# Designing a nanobody against a YgjP-like metallopeptidase domain

The target is a YgjP-like metallopeptidase domain-containing protein, and the chain used here may be just one domain of it.

Target sequence: MKKSATPDWEPLEETVPFDLFKAEVQAWAQRLEVTPHEIHLRPMKRKWASCSSRGRLTFDTELLRQPAEFRREVIVHELLHLKVPNHGPLFKALLRAYLASDS

The site includes a loop from M44 to W48, strand residue D60, a helix carrying F70, E73, V74 and H77, and a loop at H87 and G88 that leads into a helix bearing K92, L95 and R96.

The binder is a 126-residue nanobody. Both chains are numbered sequentially, without an antibody numbering scheme.

Starting design: QVQLVESGGGSVQAGGSLRLSCAASGNFDILKTMGWFRQAPGKEREGVAALYTISGNTYYADSVKGRFTVSLDNAKNTVYLQMNSLKPEDTALYYCAAGTDLLKLAQLREEDYEYWGQGTQVTVSA

Folding the sequences together gives this model.
């Protein structure tokens, strides 16, 4: 059965269909004015997502079982790599701004 | 380059409290995940608690949940571990650790963390 691997909040134990997840990613991409080259879902061992230099976004399959607020954080985080490739002050400022807004 | 320095360890009686600090110096901006690990004598190092540096989301090992609180002071680039209701089994060398990715916090796997402090001793007497 499933391990207690979820973040320390009140998670929803339901799985979001990939098509809905992909639509969520595309909606955020539009808001951030970025265009991911590819969006993939596959098991990832150590982290929730990655972004290649060519704009391929890969998300861990278990992300579909996480609360919407956490999915949003991960999605916006990875999409921002298409705008700002490093986790410096600009990246952090933009991430906080987008997560604080209803955009 | 990031350097982590723990402080705040010491000896307390069971039921007591301690607050550990982990001051991060150097390029703090590359760190996304920070946490605490501990190693009791003769045991493998185990994860205690972790957080994301931007969102503040946290995770706790079952053995410390409800007793320990991890937090971050961004102005001081310092992560804290508030340890309440301490038990003799909490006796260990406590390490601060950090990584540059959004790690899966619930795994608390030491091999996923890239930067480590040298540790601070916590001793809890019965």
């Amino acid at each position: 059965m499933k391990k207690s691997a979820t973040p320390d909040w009140e998670p929803l134990e339901e799985t979001v269909p990939f098509d809905l997840f992909k639509a969520e990613v595309q909606a955020w991409a539009q808001r951030l004015e970025v265009t991911p080259h590819e969006i993939h879902l596959r098991p990832m061992k150590r982290k929730w997502a990655s972004c290649s230099s060519r704009g391929r976004l890969t998300f861990d399959t278990e992300l579909l079982r996480q609360p919407a607020e956490f999915r949003r954080e991960v999605i916006v985080h990875e999409l921002l790599h298409l705008k700002v490739p490093n986790h410096g002050p600009l990246f952090k400022a933009l991430l906080r701004a987008y997560l604080a807004s209803d955009s | 380059q990031v350097q982590l320095v723990e402080s705040g360890g010491g000896s307390v009686q069971a039921g007591g409290s301690l607050r550990l600090s982990c001051a991060a110096s150097g390029n703090f901006d590359i760190l996304k995940t920070m946490g605490w690990f501990r190693q009791a004598p003769g045991k493998e190092r185990e994860g205690v608690a972790a957080l994301y540096t931007i969102s503040g989301n946290t995770y706790y090992a079952d053995s410390v949940k409800g007793r320990f609180t991890v937090s971050l002071d961004n102005a001081k680039n310092t992560v804290y571990l508030q340890m309440n209701s301490l038990k003799p089994e909490d006796t260990a060398l406590y390490y601060c650790a950090a990584g540059t990715d959004l790690l899966k916090l619930a795994q608390l796997r030491e091999e996923d963390y890239e930067y480590w402090g040298q540790g601070t001793q916590v001793t809890v007497s019965a």

All structures are models, and all effects on binding are computed from them, not measured. Each trial mutates the best design so far and is compared with it.

## Trial 1: K32→D

With K32→D in CDR1, predicted binding is greatly improved. The lysine rests against target H77 and H87. The aspartate hydrogen-bonds to both and forms a salt bridge with target K92, while binder I30 gains a backbone hydrogen bond to H87. A short acidic side chain probably suits these histidines and the nearby positive charge better than another cation does. The mutation is carried forward.

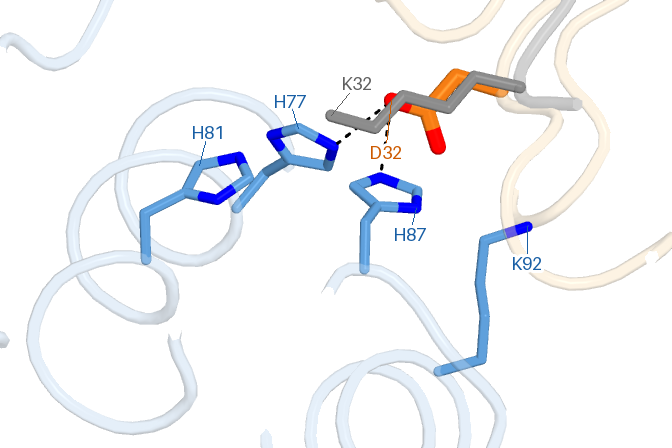
K32→D beside target H77, H81, H87 and K92, with the old side chain gray, the new one orange and target residues blue. The close-ups each come from a single predicted structure, whose polar contacts are dashed; some don't hold up in repeat predictions, and the text doesn't count them.

## Trial 2: Y52→N

The CDR2 mutation Y52→N is predicted to bind much worse. Tyrosine hydrogen-bonds to target W48 and packs against F70, whereas asparagine only grazes target E73. The backbone bond from binder I30 to target H87 also disappears. Asparagine is polar, but apparently lacks the reach and ring surface needed here. Y52 stays.

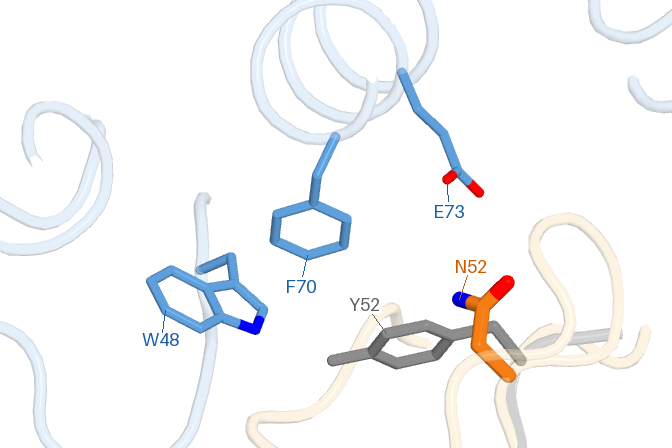
Y52→N with target W48, F70 and E73.

## Trial 3: T100→I/L103→Q

Together, T100→I/L103→Q in CDR3 sharply reduce predicted binding. Before and after, position 100 only brushes target H87, and position 103 only brushes target R46, K47 and W48. These contacts do not explain the loss, and neither mutation is kept.

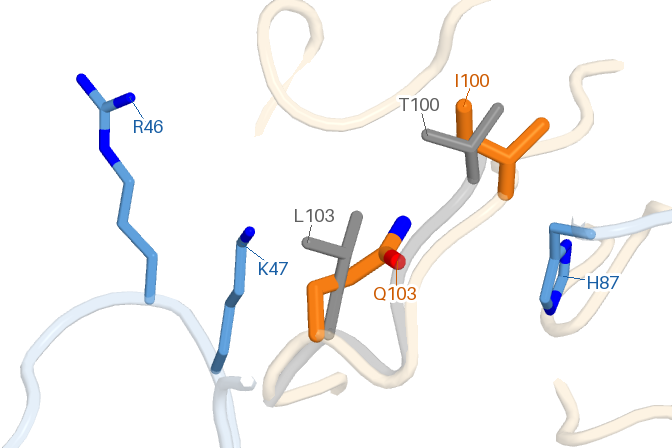
T100→I/L103→Q near target R46, K47 and H87.

## Trial 4: F28→T/N57→R

The design with F28→T/N57→R is predicted to bind better. In CDR1, position 28 has little contact with target K92 either way. In CDR2, arginine trades the asparagine's packing on target W9 for packing on F70, plausibly because its long side chain can lie against a ring. Binder framework residue N74 gains a hydrogen bond to target R96, although some packing by binder D29 and K104 is lost. Neither mutation can be credited alone, and both are carried forward.

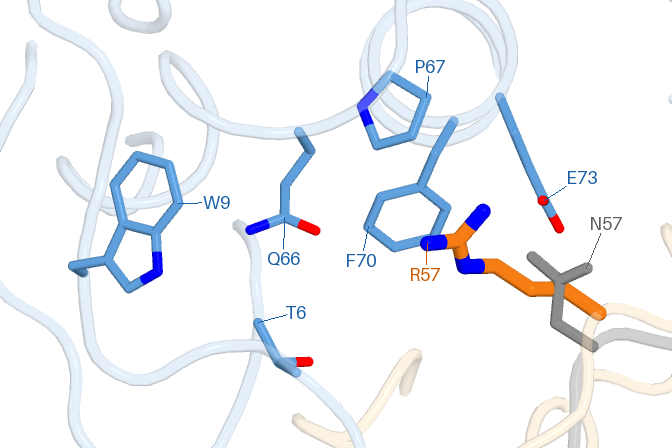
F28→T/N57→R, shown at position 57 with target W9, Q66, P67, F70 and E73.

## Trial 5: I54→D/L103→Y

Predicted binding is reduced by I54→D/L103→Y. In CDR2, isoleucine packs against target K92, L95 and R96; aspartate still touches L95 and forms salt bridges with K92 and R96. In CDR3, tyrosine extends the leucine's packing from target R46 to K47. However, binder D101 loses its salt bridge to R46 and comes close to the like-charged target E78. New salt bridges may not repay such disturbances, or the cost of stripping water from a charge. The pair is dropped.

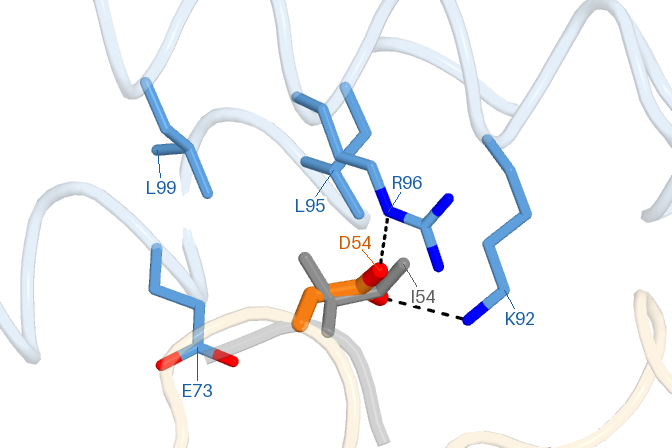
I54→D/L103→Y, shown at position 54 with target K92, L95 and R96.

## Trial 6: Y52→S/R109→S

Y52→S/R109→S gives a design predicted to bind much worse. The model cannot place this nanobody reliably, so its contacts cannot be read. Removing the tyrosine that engages target W48 and F70 is a likely cause, given trial 2, though CDR3 residue R109, in light contact with target K45 and R46, may contribute. Both original residues stay.

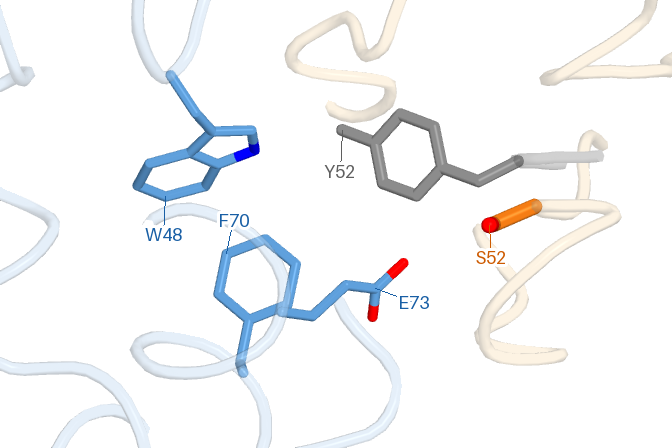
Y52→S/R109→S, shown at position 52 with target W48, F70 and E73.

## Trial 7: D32→E/R57→T

With D32→E/R57→T, predicted binding is reduced. Glutamate preserves the aspartate's hydrogen bonds and packing with target H77 and H87. Threonine gives up the arginine's packing on target F70 and scarcely reaches E73. Binder L31 loses its backbone hydrogen bond to target K92, although salt bridges appear elsewhere. The longer acid may displace CDR1, or threonine may be too short. Neither is adopted.

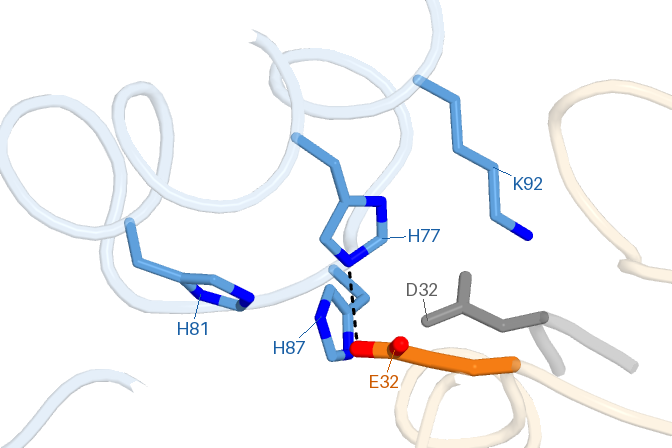
D32→E/R57→T, shown at position 32 with target H77, H81, H87 and K92.

## Trial 8: L103→I/A106→S

The CDR3 pair L103→I/A106→S is predicted to bind worse. Leucine packs on target R46, but isoleucine only skims that loop, and position 106 has no lasting target contact in either form. The bond from binder N74 to target R96 is lost too. Branching closer to the backbone may fit poorly at 103, though its effect is not isolated. The pair is discarded.

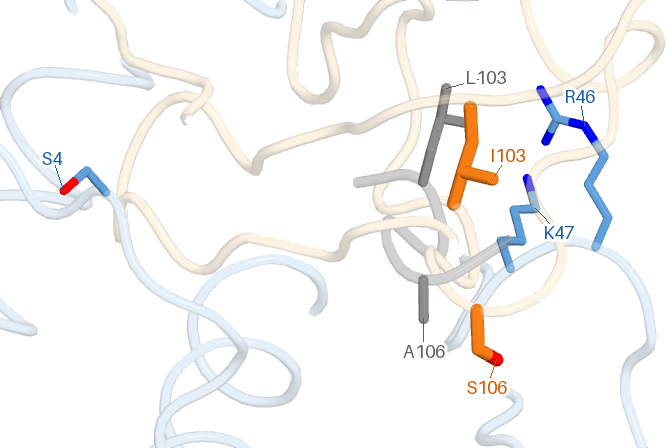
L103→I/A106→S near target S4, R46 and K47.

## Trial 9: R57→W

R57→W leaves predicted binding essentially unchanged. Arginine lies against target F70, while tryptophan lies against target W9 and P67. One packing surface seems to substitute for another, suggesting that positive charge is not essential here. R57 is retained.

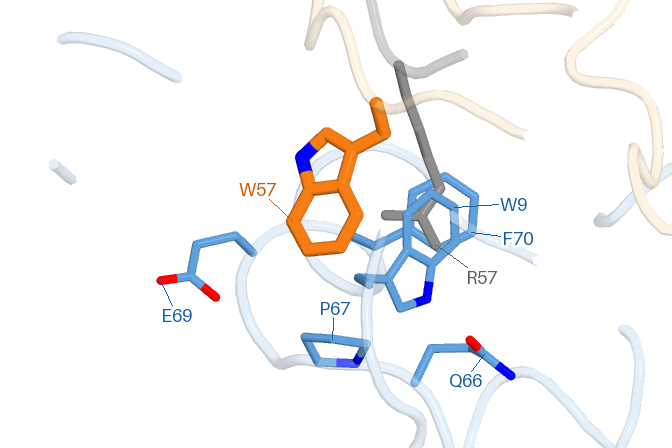
R57→W with target W9, Q66, P67, E69 and F70.

## Trial 10: D101→Y

After D101→Y in CDR3, the nanobody is predicted to bind worse. Aspartate packs against target R46 and K47 and forms salt bridges with both. Tyrosine keeps only the K47 packing, and binder L103 also slips off R46. This basic loop appears to prefer an opposite charge to a larger neutral surface, so D101 stays.

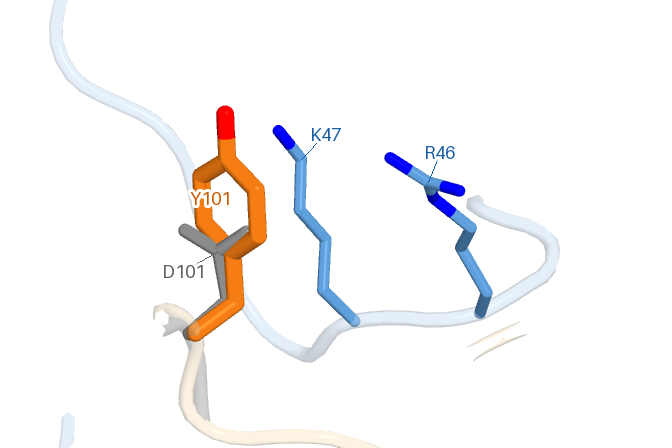
D101→Y beside target R46 and K47.

## Trial 11: L102→T/L103→W

Predicted binding is greatly reduced by L102→T/L103→W in CDR3. L102 makes a backbone-to-backbone hydrogen bond with target W48 and packs on V74 and H77; threonine holds no steady contact. At 103, tryptophan leaves the leucine's place on target R46 for W48, A49, V74 and H77. The nanobody shifts, gaining CDR2 contacts but losing CDR1 contacts with target G88, P89 and K92. The large ring seems to take over the space of L102 at the expense of the overall fit. Both leucines stay.

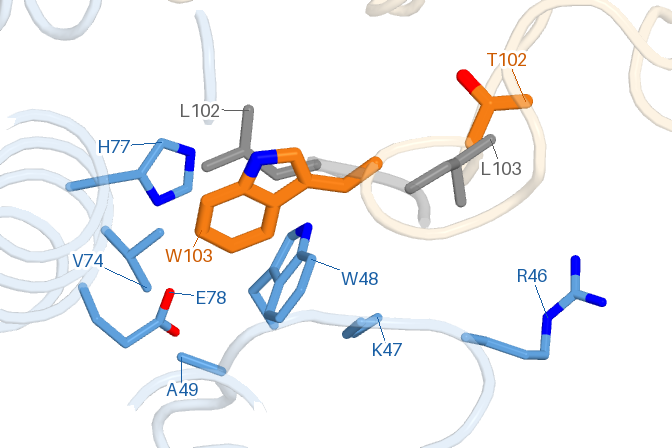
L102→T/L103→W with target R46, K47, W48, A49, V74 and H77.

## Trial 12: S55→Y

The S55→Y variant, in CDR2, is predicted to bind worse. Serine hydrogen-bonds to target E73. Tyrosine bonds to the E73 backbone and to target H77, and packs on E73 and L95. Meanwhile, binder D32 loses packing on H77, D29 leaves target P89, and binder N74 loses its bond to target R96. The ring probably gains its contacts by crowding its neighbors. S55 is kept.

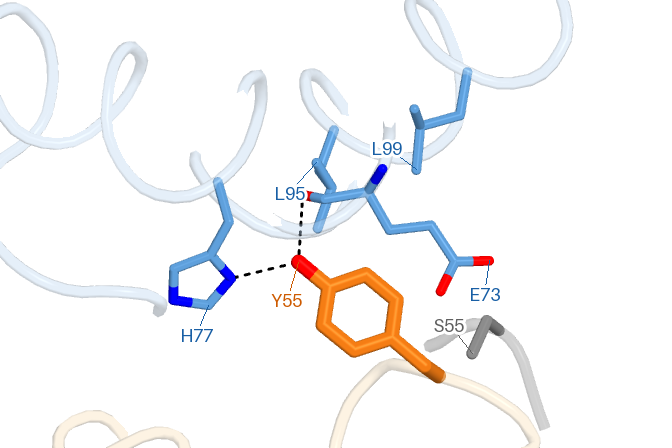
S55→Y with target E73, H77, L95 and L99.

## Trial 13: Y52→L/R57→G

Combining Y52→L/R57→G strongly reduces predicted binding, and no dependable binding position emerges. The mutations remove both side chains that pack on target F70, along with the tyrosine's hydrogen bond to W48. Leucine cannot make that bond and glycine offers no side chain, which may leave CDR2 poorly anchored. Neither is kept.

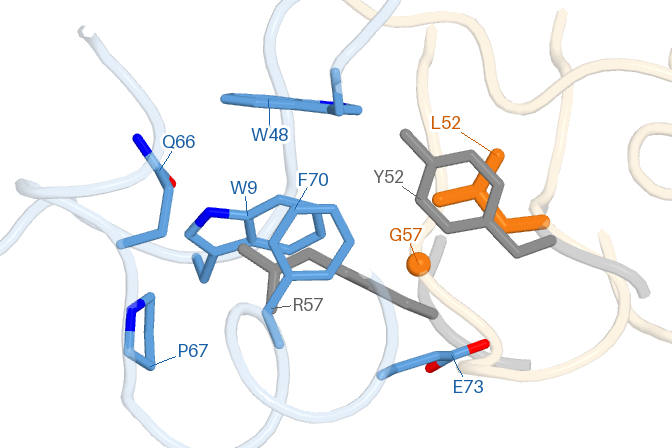
Y52→L/R57→G with target W9, W48, P67, F70 and E73.

## Trial 14: D29→T/Y59→N

With D29→T/Y59→N, the design is predicted to bind much worse. In CDR1, D29 makes backbone hydrogen bonds to target H87 and K92 and packs on G88 and P89; threonine only grazes these residues. In CDR2, Y59 has no stable target contact, while asparagine bonds to the backbone of target D8. Binder D101 also loses its salt bridge to target R46. A loosened CDR1 is a plausible cause, but the mutations are not tested separately. Both are dropped.

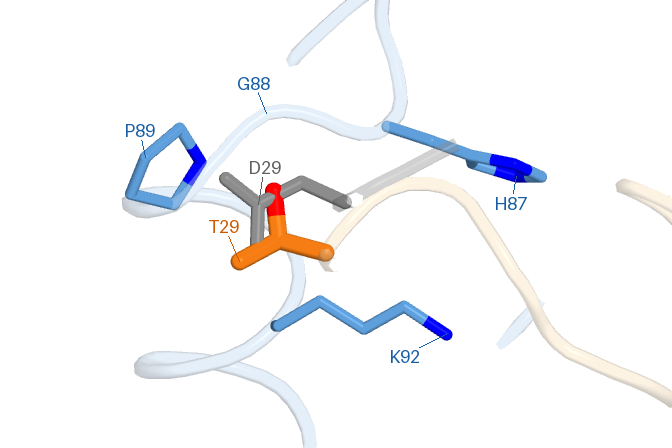
D29→T/Y59→N, shown at position 29 with target H87, G88, P89 and K92.

## Trial 15: I30→S/I54→V

I30→S/I54→V improves predicted binding. In CDR1, I30 by now makes only faint contact with target H87, whereas serine forms a backbone hydrogen bond to it. Valine at 54 preserves the packing on target K92, L95 and R96. The smaller side chains may let the loops settle more comfortably, though their shares are unknown. Both are carried forward.

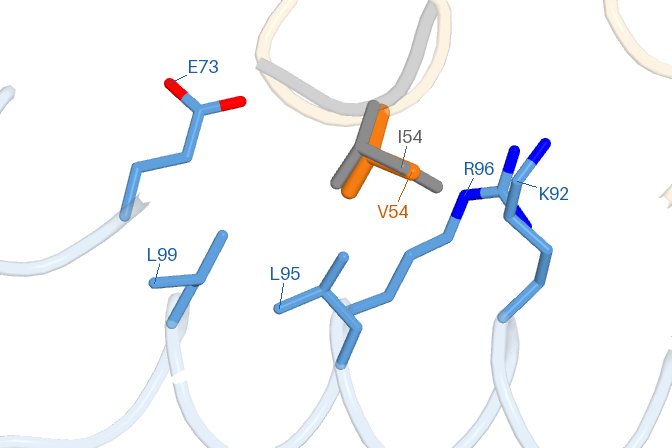
I30→S/I54→V, shown at position 54 with target K92, L95 and R96.

## Trial 16: L31→I

Predicted binding is about the same with L31→I in CDR1. Both residues hydrogen-bond to target K92 through the backbone, which may explain why the swap is tolerated. Binder S30 loses its bond to target H87 without evident cost, so that bond alone may not account for the previous gain. L31 stays.

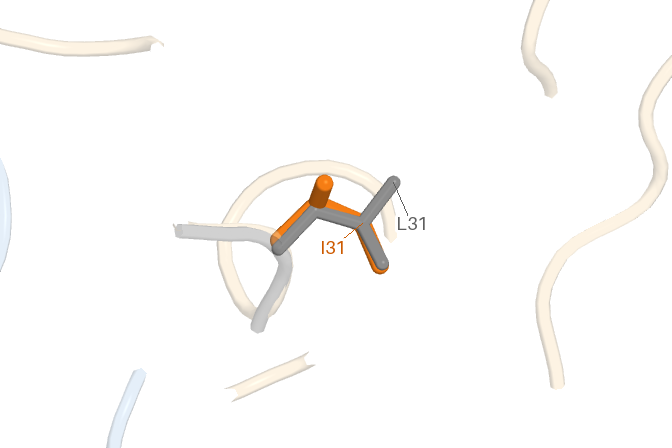
L31→I, with no target residue close enough to be drawn.

## Trial 17: D32→L

The D32→L variant is predicted to bind far worse. Leucine still packs against target H77 and H87 but cannot make the aspartate's hydrogen bonds. Binder S30 also loses its bond to H87, and a new salt bridge from binder R57 to target E73 does not compensate. As in trial 1, packing alone seems insufficient beside these histidines. D32 stays.

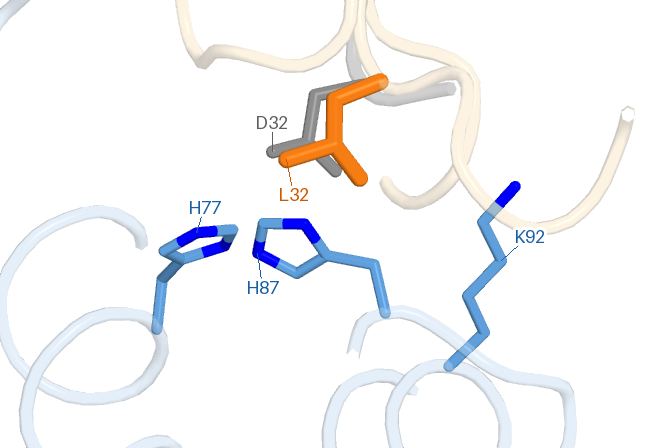
D32→L beside target H77, H87 and K92.

## The resulting design

The best design overall comes from trial 15 and carries F28→T/I30→S/K32→D/I54→V/N57→R. It is predicted to bind much better than the starting nanobody, with a confidently modelled interface.

Final sequence: QVQLVESGGGSVQAGGSLRLSCAASGNTDSLDTMGWFRQAPGKEREGVAALYTVSGRTYYADSVKGRFTVSLDNAKNTVYLQMNSLKPEDTALYYCAAGTDLLKLAQLREEDYEYWGQGTQVTVSA

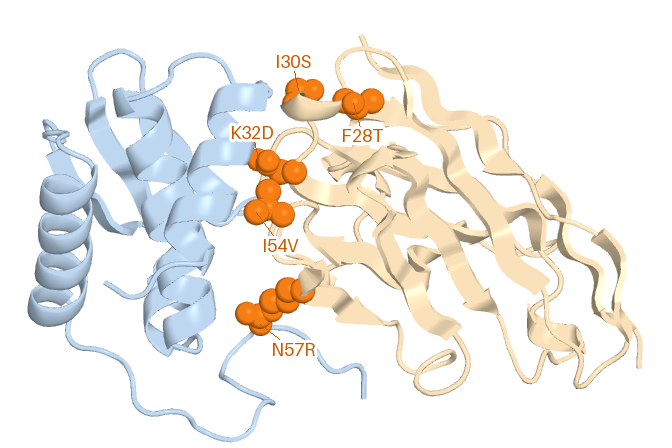
The whole final complex, with the target pale blue, the binder pale orange and side chains that differ from the start as orange spheres.

## What this target wants from a binder

In CDR1, the predictions most clearly favor aspartate at 32, hydrogen-bonded to target H77 and H87. Binder residues 29 to 31 support it with backbone bonds to target H87 and K92, and the best design has aspartate at 29 and serine at 30.

In CDR2, they favor tyrosine at 52 against target W48 and F70, and a small polar residue at 55 beside E73. A compact hydrophobic residue appears to suit 54, against target K92, L95 and R96, while arginine and tryptophan serve about equally at 57.

In CDR3, they favor aspartate at 101 facing target R46 and K47, and leucines at 102 and 103, although these are replaced only in paired mutations. Binder K104 bonds to the target backbone at M44 and R46 and forms a salt bridge with D60, but is never varied.

The predictions argue against lysine or leucine at 32, shrinking Y52, replacing the acid at 101 with a ring, and adding bulk at 55 or, less certainly, 103. A new contact is a poor bargain when it disturbs those already holding the loops in place.